The target is a CRM domain-containing protein from Lactobacillaceae, possibly a single domain of a longer chain. The site on it is made of helices and their neighboring loops, and the binder is a nanobody.

Target sequence: MITGKQKRYLKAQAHSMRPVFQIGKEGLTDEWFEQVGHALEKRELLKVNVLQGAMLEAKEAAAAITANSEITVVQVIGHVLVLYRQAQDPKNRQISTSLQKITQHKR

Starting nanobody: QLQLQESGPGLVKPSETLSLTCTVSGGSIGKWFAIWGWIRQPPGKGLEWIGHIFYSGNTKYNPSLENRVTISVDTSKNQFSLKLSSVTAADTAVYYCARVRMYPGRGAIVAILYRGQGTLVTVSS

This is the structural model for those sequences.
């Protein structure tokens, strides 16, 4: 579970990113989860776009992602979802490492 | 190719515990986006969701059964299991293990992605 400060940091890091995946008519398939999971393992933070022709609205997609995985939905902006997951390989932990330093910050 | 197979006793006495195991092959039960469920079909009736377990070990059960149901996972054996206590004749059904996907924003729909062949469990004296 991420703090409000951590969430703001993730939103700031994601602000200039372009969506790199789409959710289309097929919805949230195993193939979709595999592709997004591999990208999250390298990047930890990314955006996905829910296409106009998709059967799911962005809020529904966010709820389904949360219900079926350990991916954090940081933000829903119109048709765009900001997704976060800590990398399992420590060599890929850049954003998550910065995130942990925020939780260690004293008042 | 992911395959699921149910195993366990086909006959259970009333008031006892129904116990089934699902063995998963052709893929890992521990995938970070995997949800494993139990579903049953009583004779002449439709499918009834029993419950499911996340790869993390968290469970969710059908409210009508939740006080009698335990679902567990053993990742070392690539298996998950069902225990249903205090059975009656109403629990006679074909039991299926499945890999499922949840759609909370669509009326709490649980989609079946892969299903085992099913095993009949009869509750009788």
């Amino acid at each position: 579970m991420i703090t409000g400060k951590q969430k703001r940091y993730l939103k700031a890091q994601a602000h200039s990113m372009r969506p790199v995946f789409q959710i289309g008519k097929e919805g949230l398939t195993d193939e979709w989860f595999e592709q997004v999971g591999h990208a999250l393992e390298k990047r930890e933070l990314l955006k996905v776009n829910v296409l106009q022709g998709a059967m799911l609205e962005a809020k529904e997609a966010a709820a389904a992602i949360t219900a079926n995985s350990e991916i954090t939905v940081v933000q829903v902006i119109g048709h765009v979802l900001v997704l976060y997951r800590q990398a399992q390989d420590p060599k890929n932990r850049q954003i998550s490492t910065s995130l942990q330093k925020i939780t260690q910050h004293k008042r | 190719q992911l395959q699921l197979q149910e195993s366990g006793p086909g006959l259970v006495k009333p008031s006892e515990t129904l116990s089934l195991t699902c063995t998963v092959s052709g893929g890992s039960i521990g995938k970070w986006f995997a949800i494993w469920g139990w579903i049953r079909q009583p004779p002449g009736k439709g499918l009834e969701w029993i419950g499911h377990i996340f790869y993390s070990g968290n469970t969710k059960y059908n409210p009508s059964l939740e006080n009698r149901v335990t679902i567990s996972v053993d990742t070392s054996k690539n298996q998950f299991s069902l225990k249903l206590s205090s059975v009656t004749a109403a629990d006679t059904a074909v039991y299926y293990c499945a890999r499922v996907r949840m759609y909370p924003g669509r009326g709490a729909i649980v989609a079946i992605l892969y299903r085992g062949q099913g095993t009949l469990v009869t509750v009788s004296s």

Every structure and every effect on binding described here is a computed prediction, not a measurement. Residues are numbered sequentially along each chain, not by an antibody scheme. Each variant is built on the best design so far, called the baseline, and compared with it.

What does F33H do in the binder's CDR1? It scores below the baseline. The binder's phenylalanine rests against the target's own F33 and S69, and with histidine the complex has no reliable pose. A smaller, more polar ring is probably a poorer partner for the target's phenyl group.

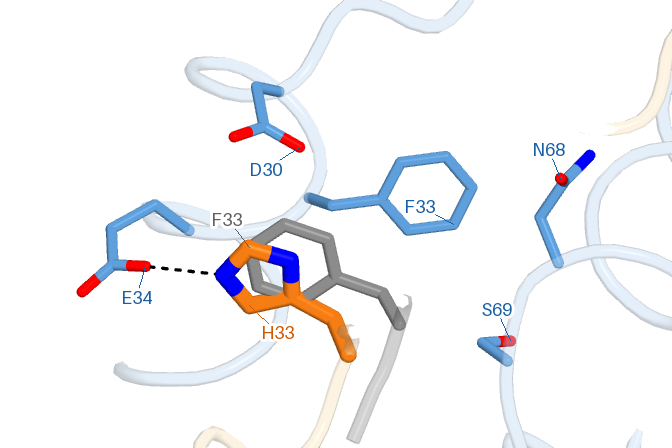
F33H is shown with the old side chain in gray, the new one in orange, and target D30, F33, E34, N68 and S69 in blue. Here and below, any dashes link polar atoms that lie close in one sampled model; some don't hold up in repeat predictions, and the text doesn't count them.

How does L113D in CDR3 fare? It is predicted to impair binding. The leucine only grazes target D30, the aspartate makes no lasting contact, and binder R101 loses its packing against target F33. A new negative charge near D30 may repel it and disturb the binder arginines that pair with it.

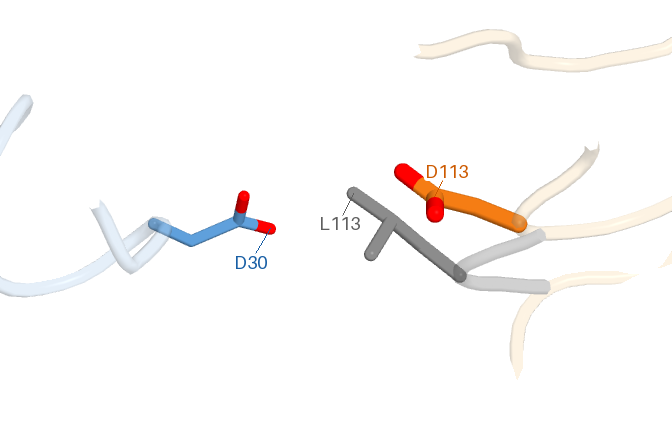
L113D is shown with target D30.

What about A34D+Y103E, in CDR1 and CDR3? The calculation strongly disfavors this variant and cannot place it with confidence. In the baseline, binder A34 has no stable target contact and Y103 just brushes target A64, so lost contacts explain little. Adding two carboxylates near an already acidic site could be costly, though neither change can be blamed alone.

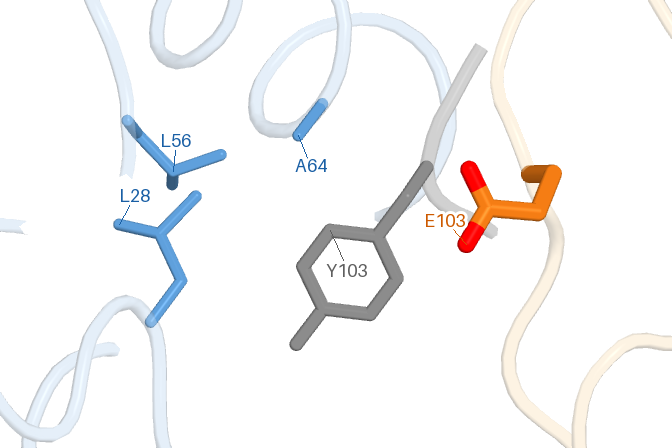
Y103E is shown with target L28, L56 and A64.

Where does M102Y+G105R, both in CDR3, rank? It scores about level with the baseline. Tyrosine keeps the hydrogen bond from the backbone of position 102 to target N68 and adds packing against A67. Position 105 trades a glancing contact with target E60 for one with M55, while binder R101 comes away from target F33. The gains and losses may cancel, and the baseline stays.

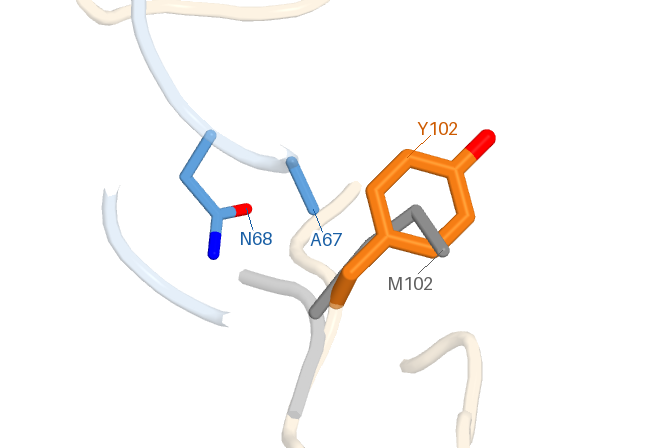
M102Y is shown with target A67 and N68.

What follows from P104G in CDR3? It is disfavored by the calculation. Proline lies on a helical patch formed by target A63, A64 and A67, and the glycine variant has no dependable pose. Glycine probably gives up both the nonpolar contact and the stiffness that proline lends a loop.

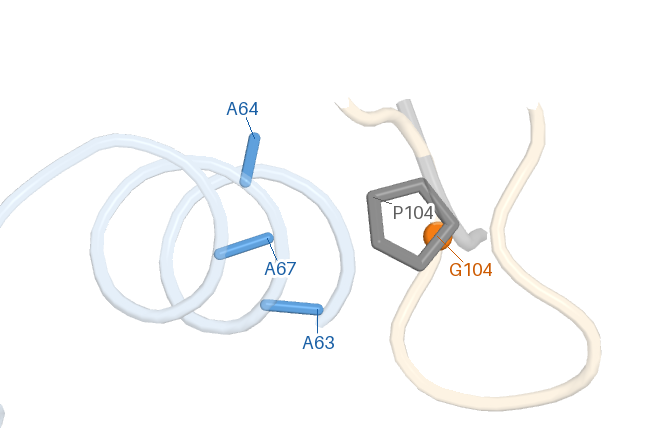
P104G is shown with target A63, A64 and A67.

Suppose the variant is W32Y+P104K, spanning CDR1 and CDR3? It scores far below the baseline, and its placement is uncertain. Binder W32 had lain against target G37 and R85, and P104 on the alanine patch. Tyrosine may cover less of the surface that glycine leaves open, and lysine brings charge to a nonpolar spot, but their effects cannot be separated.

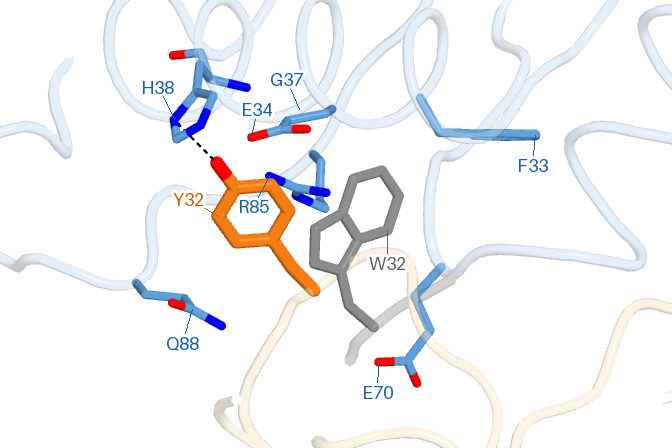
W32Y is shown with nearby target residues, including F33, G37, E70 and R85.

How does F33L+R99S compare? It is predicted to impair binding greatly, and no trustworthy pose emerges. The pair removes the CDR1 ring that meets target F33 and S69, along with the CDR3 salt bridge to target D30. Either loss, or both, could be responsible.

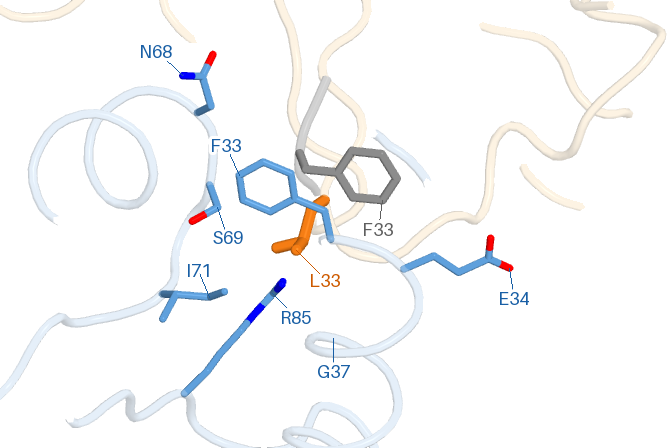
F33L is shown with nearby target residues, including F33, E34, N68 and S69.

What does M102T do by itself? The calculation has no real preference, so methionine stays. Threonine makes the same hydrogen bond to target N68. That bond comes from the binder's main chain, which likely explains why quite different side chains are tolerated here.

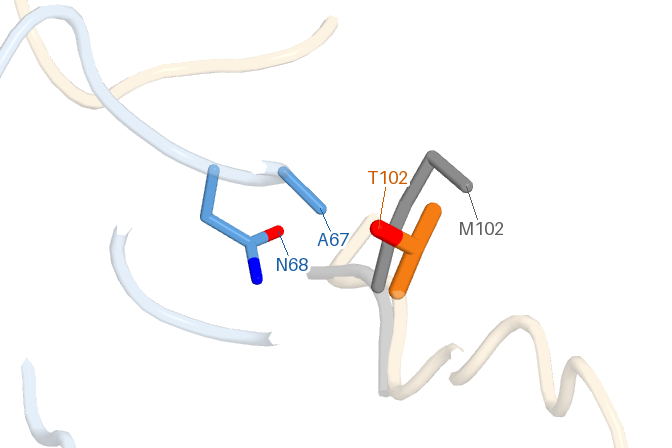
M102T is shown with target A67 and N68.

And R101S, one position earlier in CDR3? This change scores below the baseline. The arginine hydrogen-bonds to the backbone of target L28, forms a salt bridge with D30, and lies along target F33 and N68. Serine, short and uncharged, presumably cannot do this work, and the variant cannot be placed reliably.

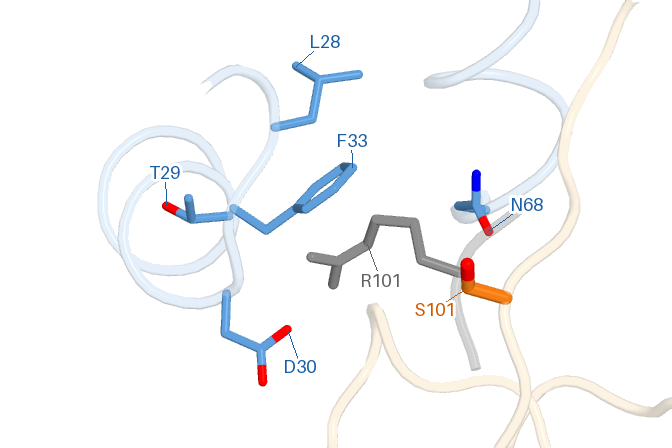
R101S is shown with target L28, T29, D30, F33 and N68.

What is the effect of I35L in CDR1? Predicted binding is essentially unchanged, and the baseline keeps isoleucine. Both isomers sit against target N68. Binder R101 loses its packing with target F33 and N68, apparently at little net cost.

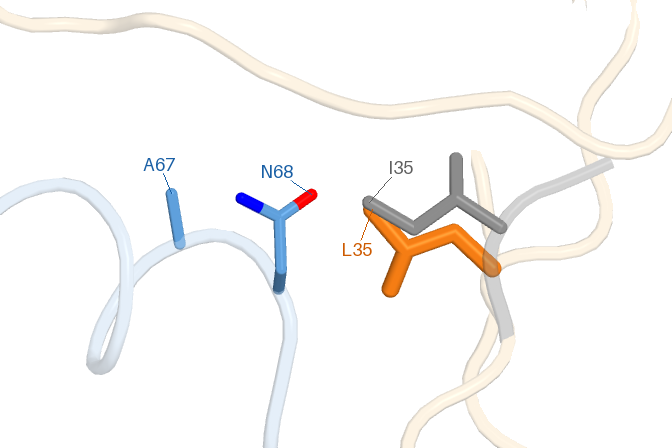
I35L is shown with target A67 and N68.

How does the calculation treat R106T in CDR3? It disfavors the change. Arginine reaches out to hydrogen-bond with the backbone of target M55, whereas threonine holds no steady contact. The shorter side chain probably cannot span the gap to that loop.

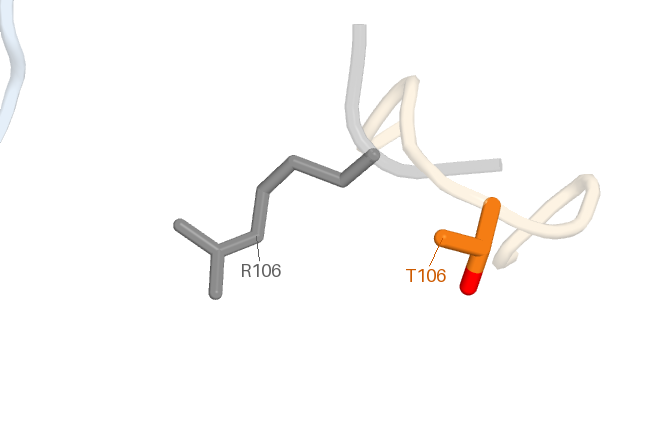
R106T is shown with the old binder laid onto the new pose and no target residue near enough to draw.

What happens with F33Y in CDR1? It is predicted to improve binding and becomes the baseline. The ring still meets target F33, and in place of S69 it now lies against D30 and E34, with a hydrogen bond to E34. Elsewhere, binder Y103 settles onto target A64 and binder R106 onto E60, while R101 loses its packing with target N68. Unlike histidine or leucine, tyrosine keeps the six-membered aromatic ring while adding a polar tip, which plausibly suits a phenylalanine bordered by acidic residues.

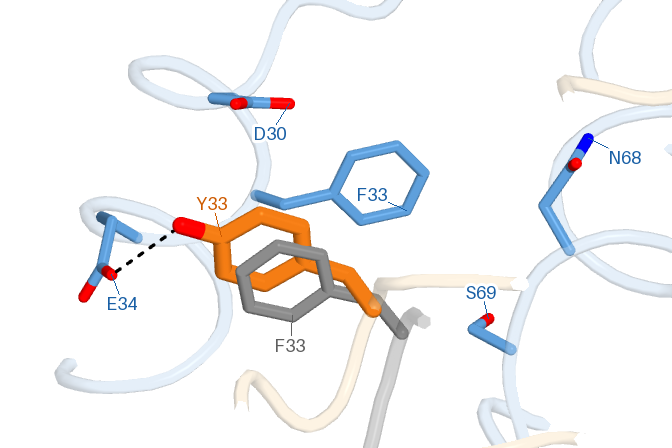
F33Y is shown with target D30, F33, E34, N68 and S69.

With Y33 in place, what does F54N in CDR2 do? It scores above the baseline and is carried forward. The phenylalanine had rested against target N68 and S69, yet asparagine makes no persistent contact. The contacts do not explain the gain, though a bulky nonpolar ring may have been a poor match for those polar residues.

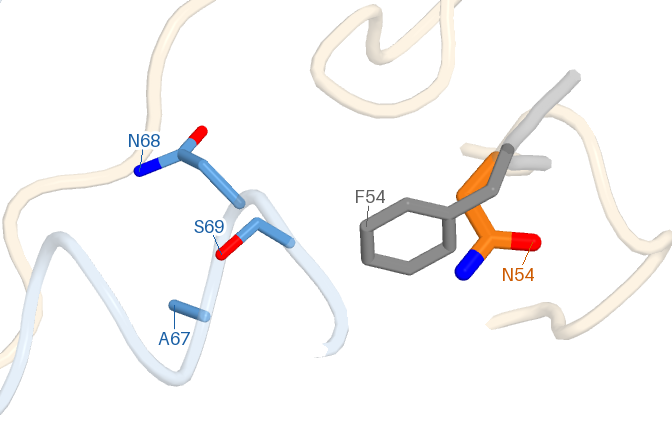
F54N is shown with target A67, N68 and S69.

What of V100L+P104F in CDR3? This variant is strongly disfavored. Position 100 loses its faint contact with target N68. Proline touches target A63 and A67 in this baseline, and phenylalanine extends that to E60 and A64. Binder N54 and N58 gain hydrogen bonds to target E70, and M102 meets target A67, but binder R101 leaves target F33, and Y103 leaves target L56 and A64. The larger residues may force CDR3 out of its preferred shape, although neither is tested alone. New contacts need not mean a better fit.

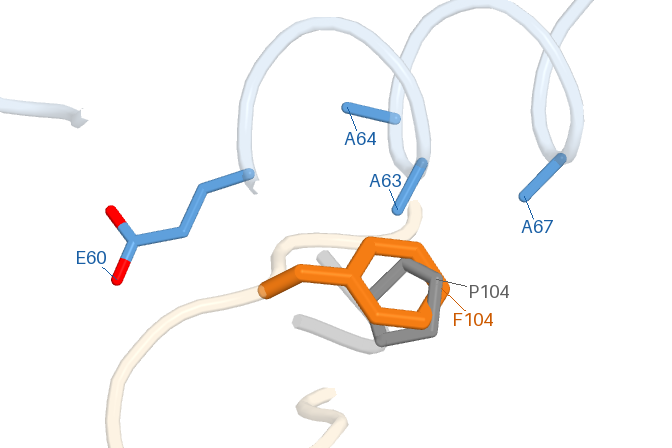
P104F is shown with target E60, A63, A64 and A67.

How does Y55R in CDR2 turn out? The calculation favors it, and it joins the baseline. Tyrosine had lain against target E70 and hydrogen-bonded to it, whereas arginine forms a salt bridge there. Binder M102 also gains packing against target N68. Pairing the glutamate with an opposite charge is the likely benefit.

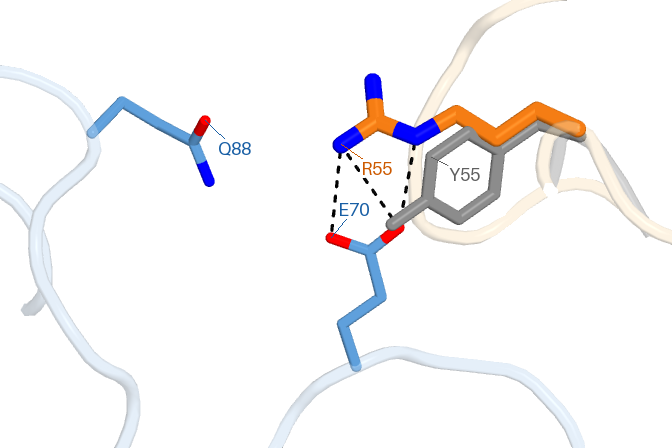
Y55R is shown with target E70 and Q88.

What does I35L+M102V do on this baseline? It is predicted to improve binding, and both changes are kept. Leucine maintains the contact with target N68. Valine keeps the backbone hydrogen bond to N68 and shifts its packing from N68 to A67. Binder W32 gains a main-chain hydrogen bond with the backbone of target E70, although binder R55 now sits near the like charge of target R85. I35L alone was neutral on an earlier baseline, so the gain could come from valine, from the pair, or from their new surroundings.

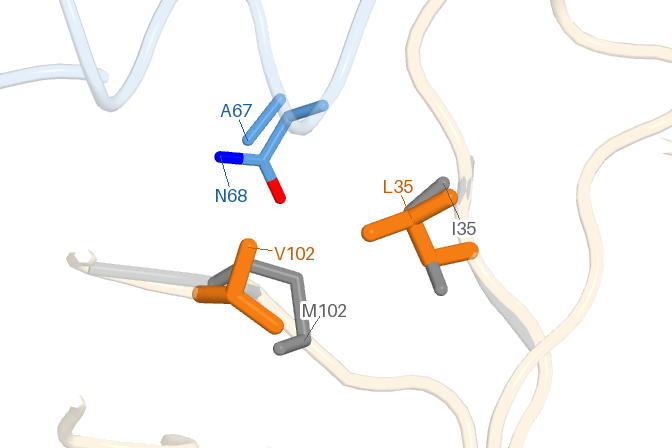
I35L+M102V is shown with target A67 and N68.

The best design overall carries F33Y+I35L+F54N+Y55R+M102V. It scores far above the start, and its interface is predicted with confidence.

Final nanobody: QLQLQESGPGLVKPSETLSLTCTVSGGSIGKWYALWGWIRQPPGKGLEWIGHINRSGNTKYNPSLENRVTISVDTSKNQFSLKLSSVTAADTAVYYCARVRVYPGRGAIVAILYRGQGTLVTVSS

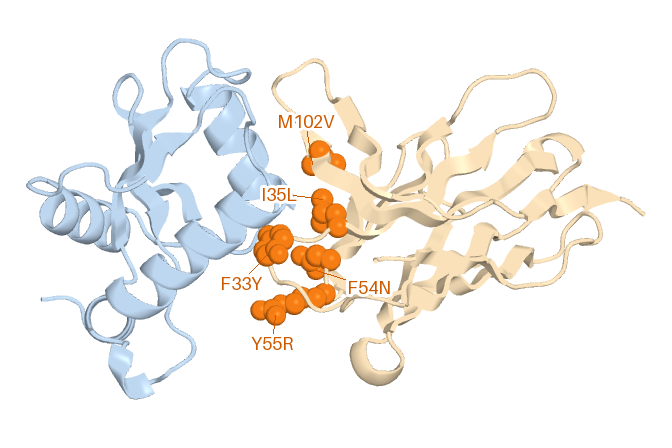
The whole final complex is shown with the target in pale blue, the binder in pale orange, and the side chains that differ from the start as orange spheres.

Against this target, the predictions favor large aromatic residues in CDR1: tryptophan at 32, spread over target F33, G37, S69, E70, I71 and R85, and tyrosine at 33, which meets target F33 and hydrogen-bonds to E34. They favor arginines facing the acidic residues, at 99 and 101 for target D30 and at 55 for E70, with another at 106 to reach the backbone of target M55. Proline at 104 suits the target's alanine patch, with binder Y103 beside it on target L56 and A64. Position 102 bonds through its backbone and accepts several side chains, with valine there and leucine at 35 the best combination tried. Position 54 does better with asparagine than with phenylalanine.

The predictions argue against adding acidic residues near this site, shortening the contacting arginines, or giving up the six-membered ring at 33. Every variant that replaces P104, alone or with another change, is also disfavored.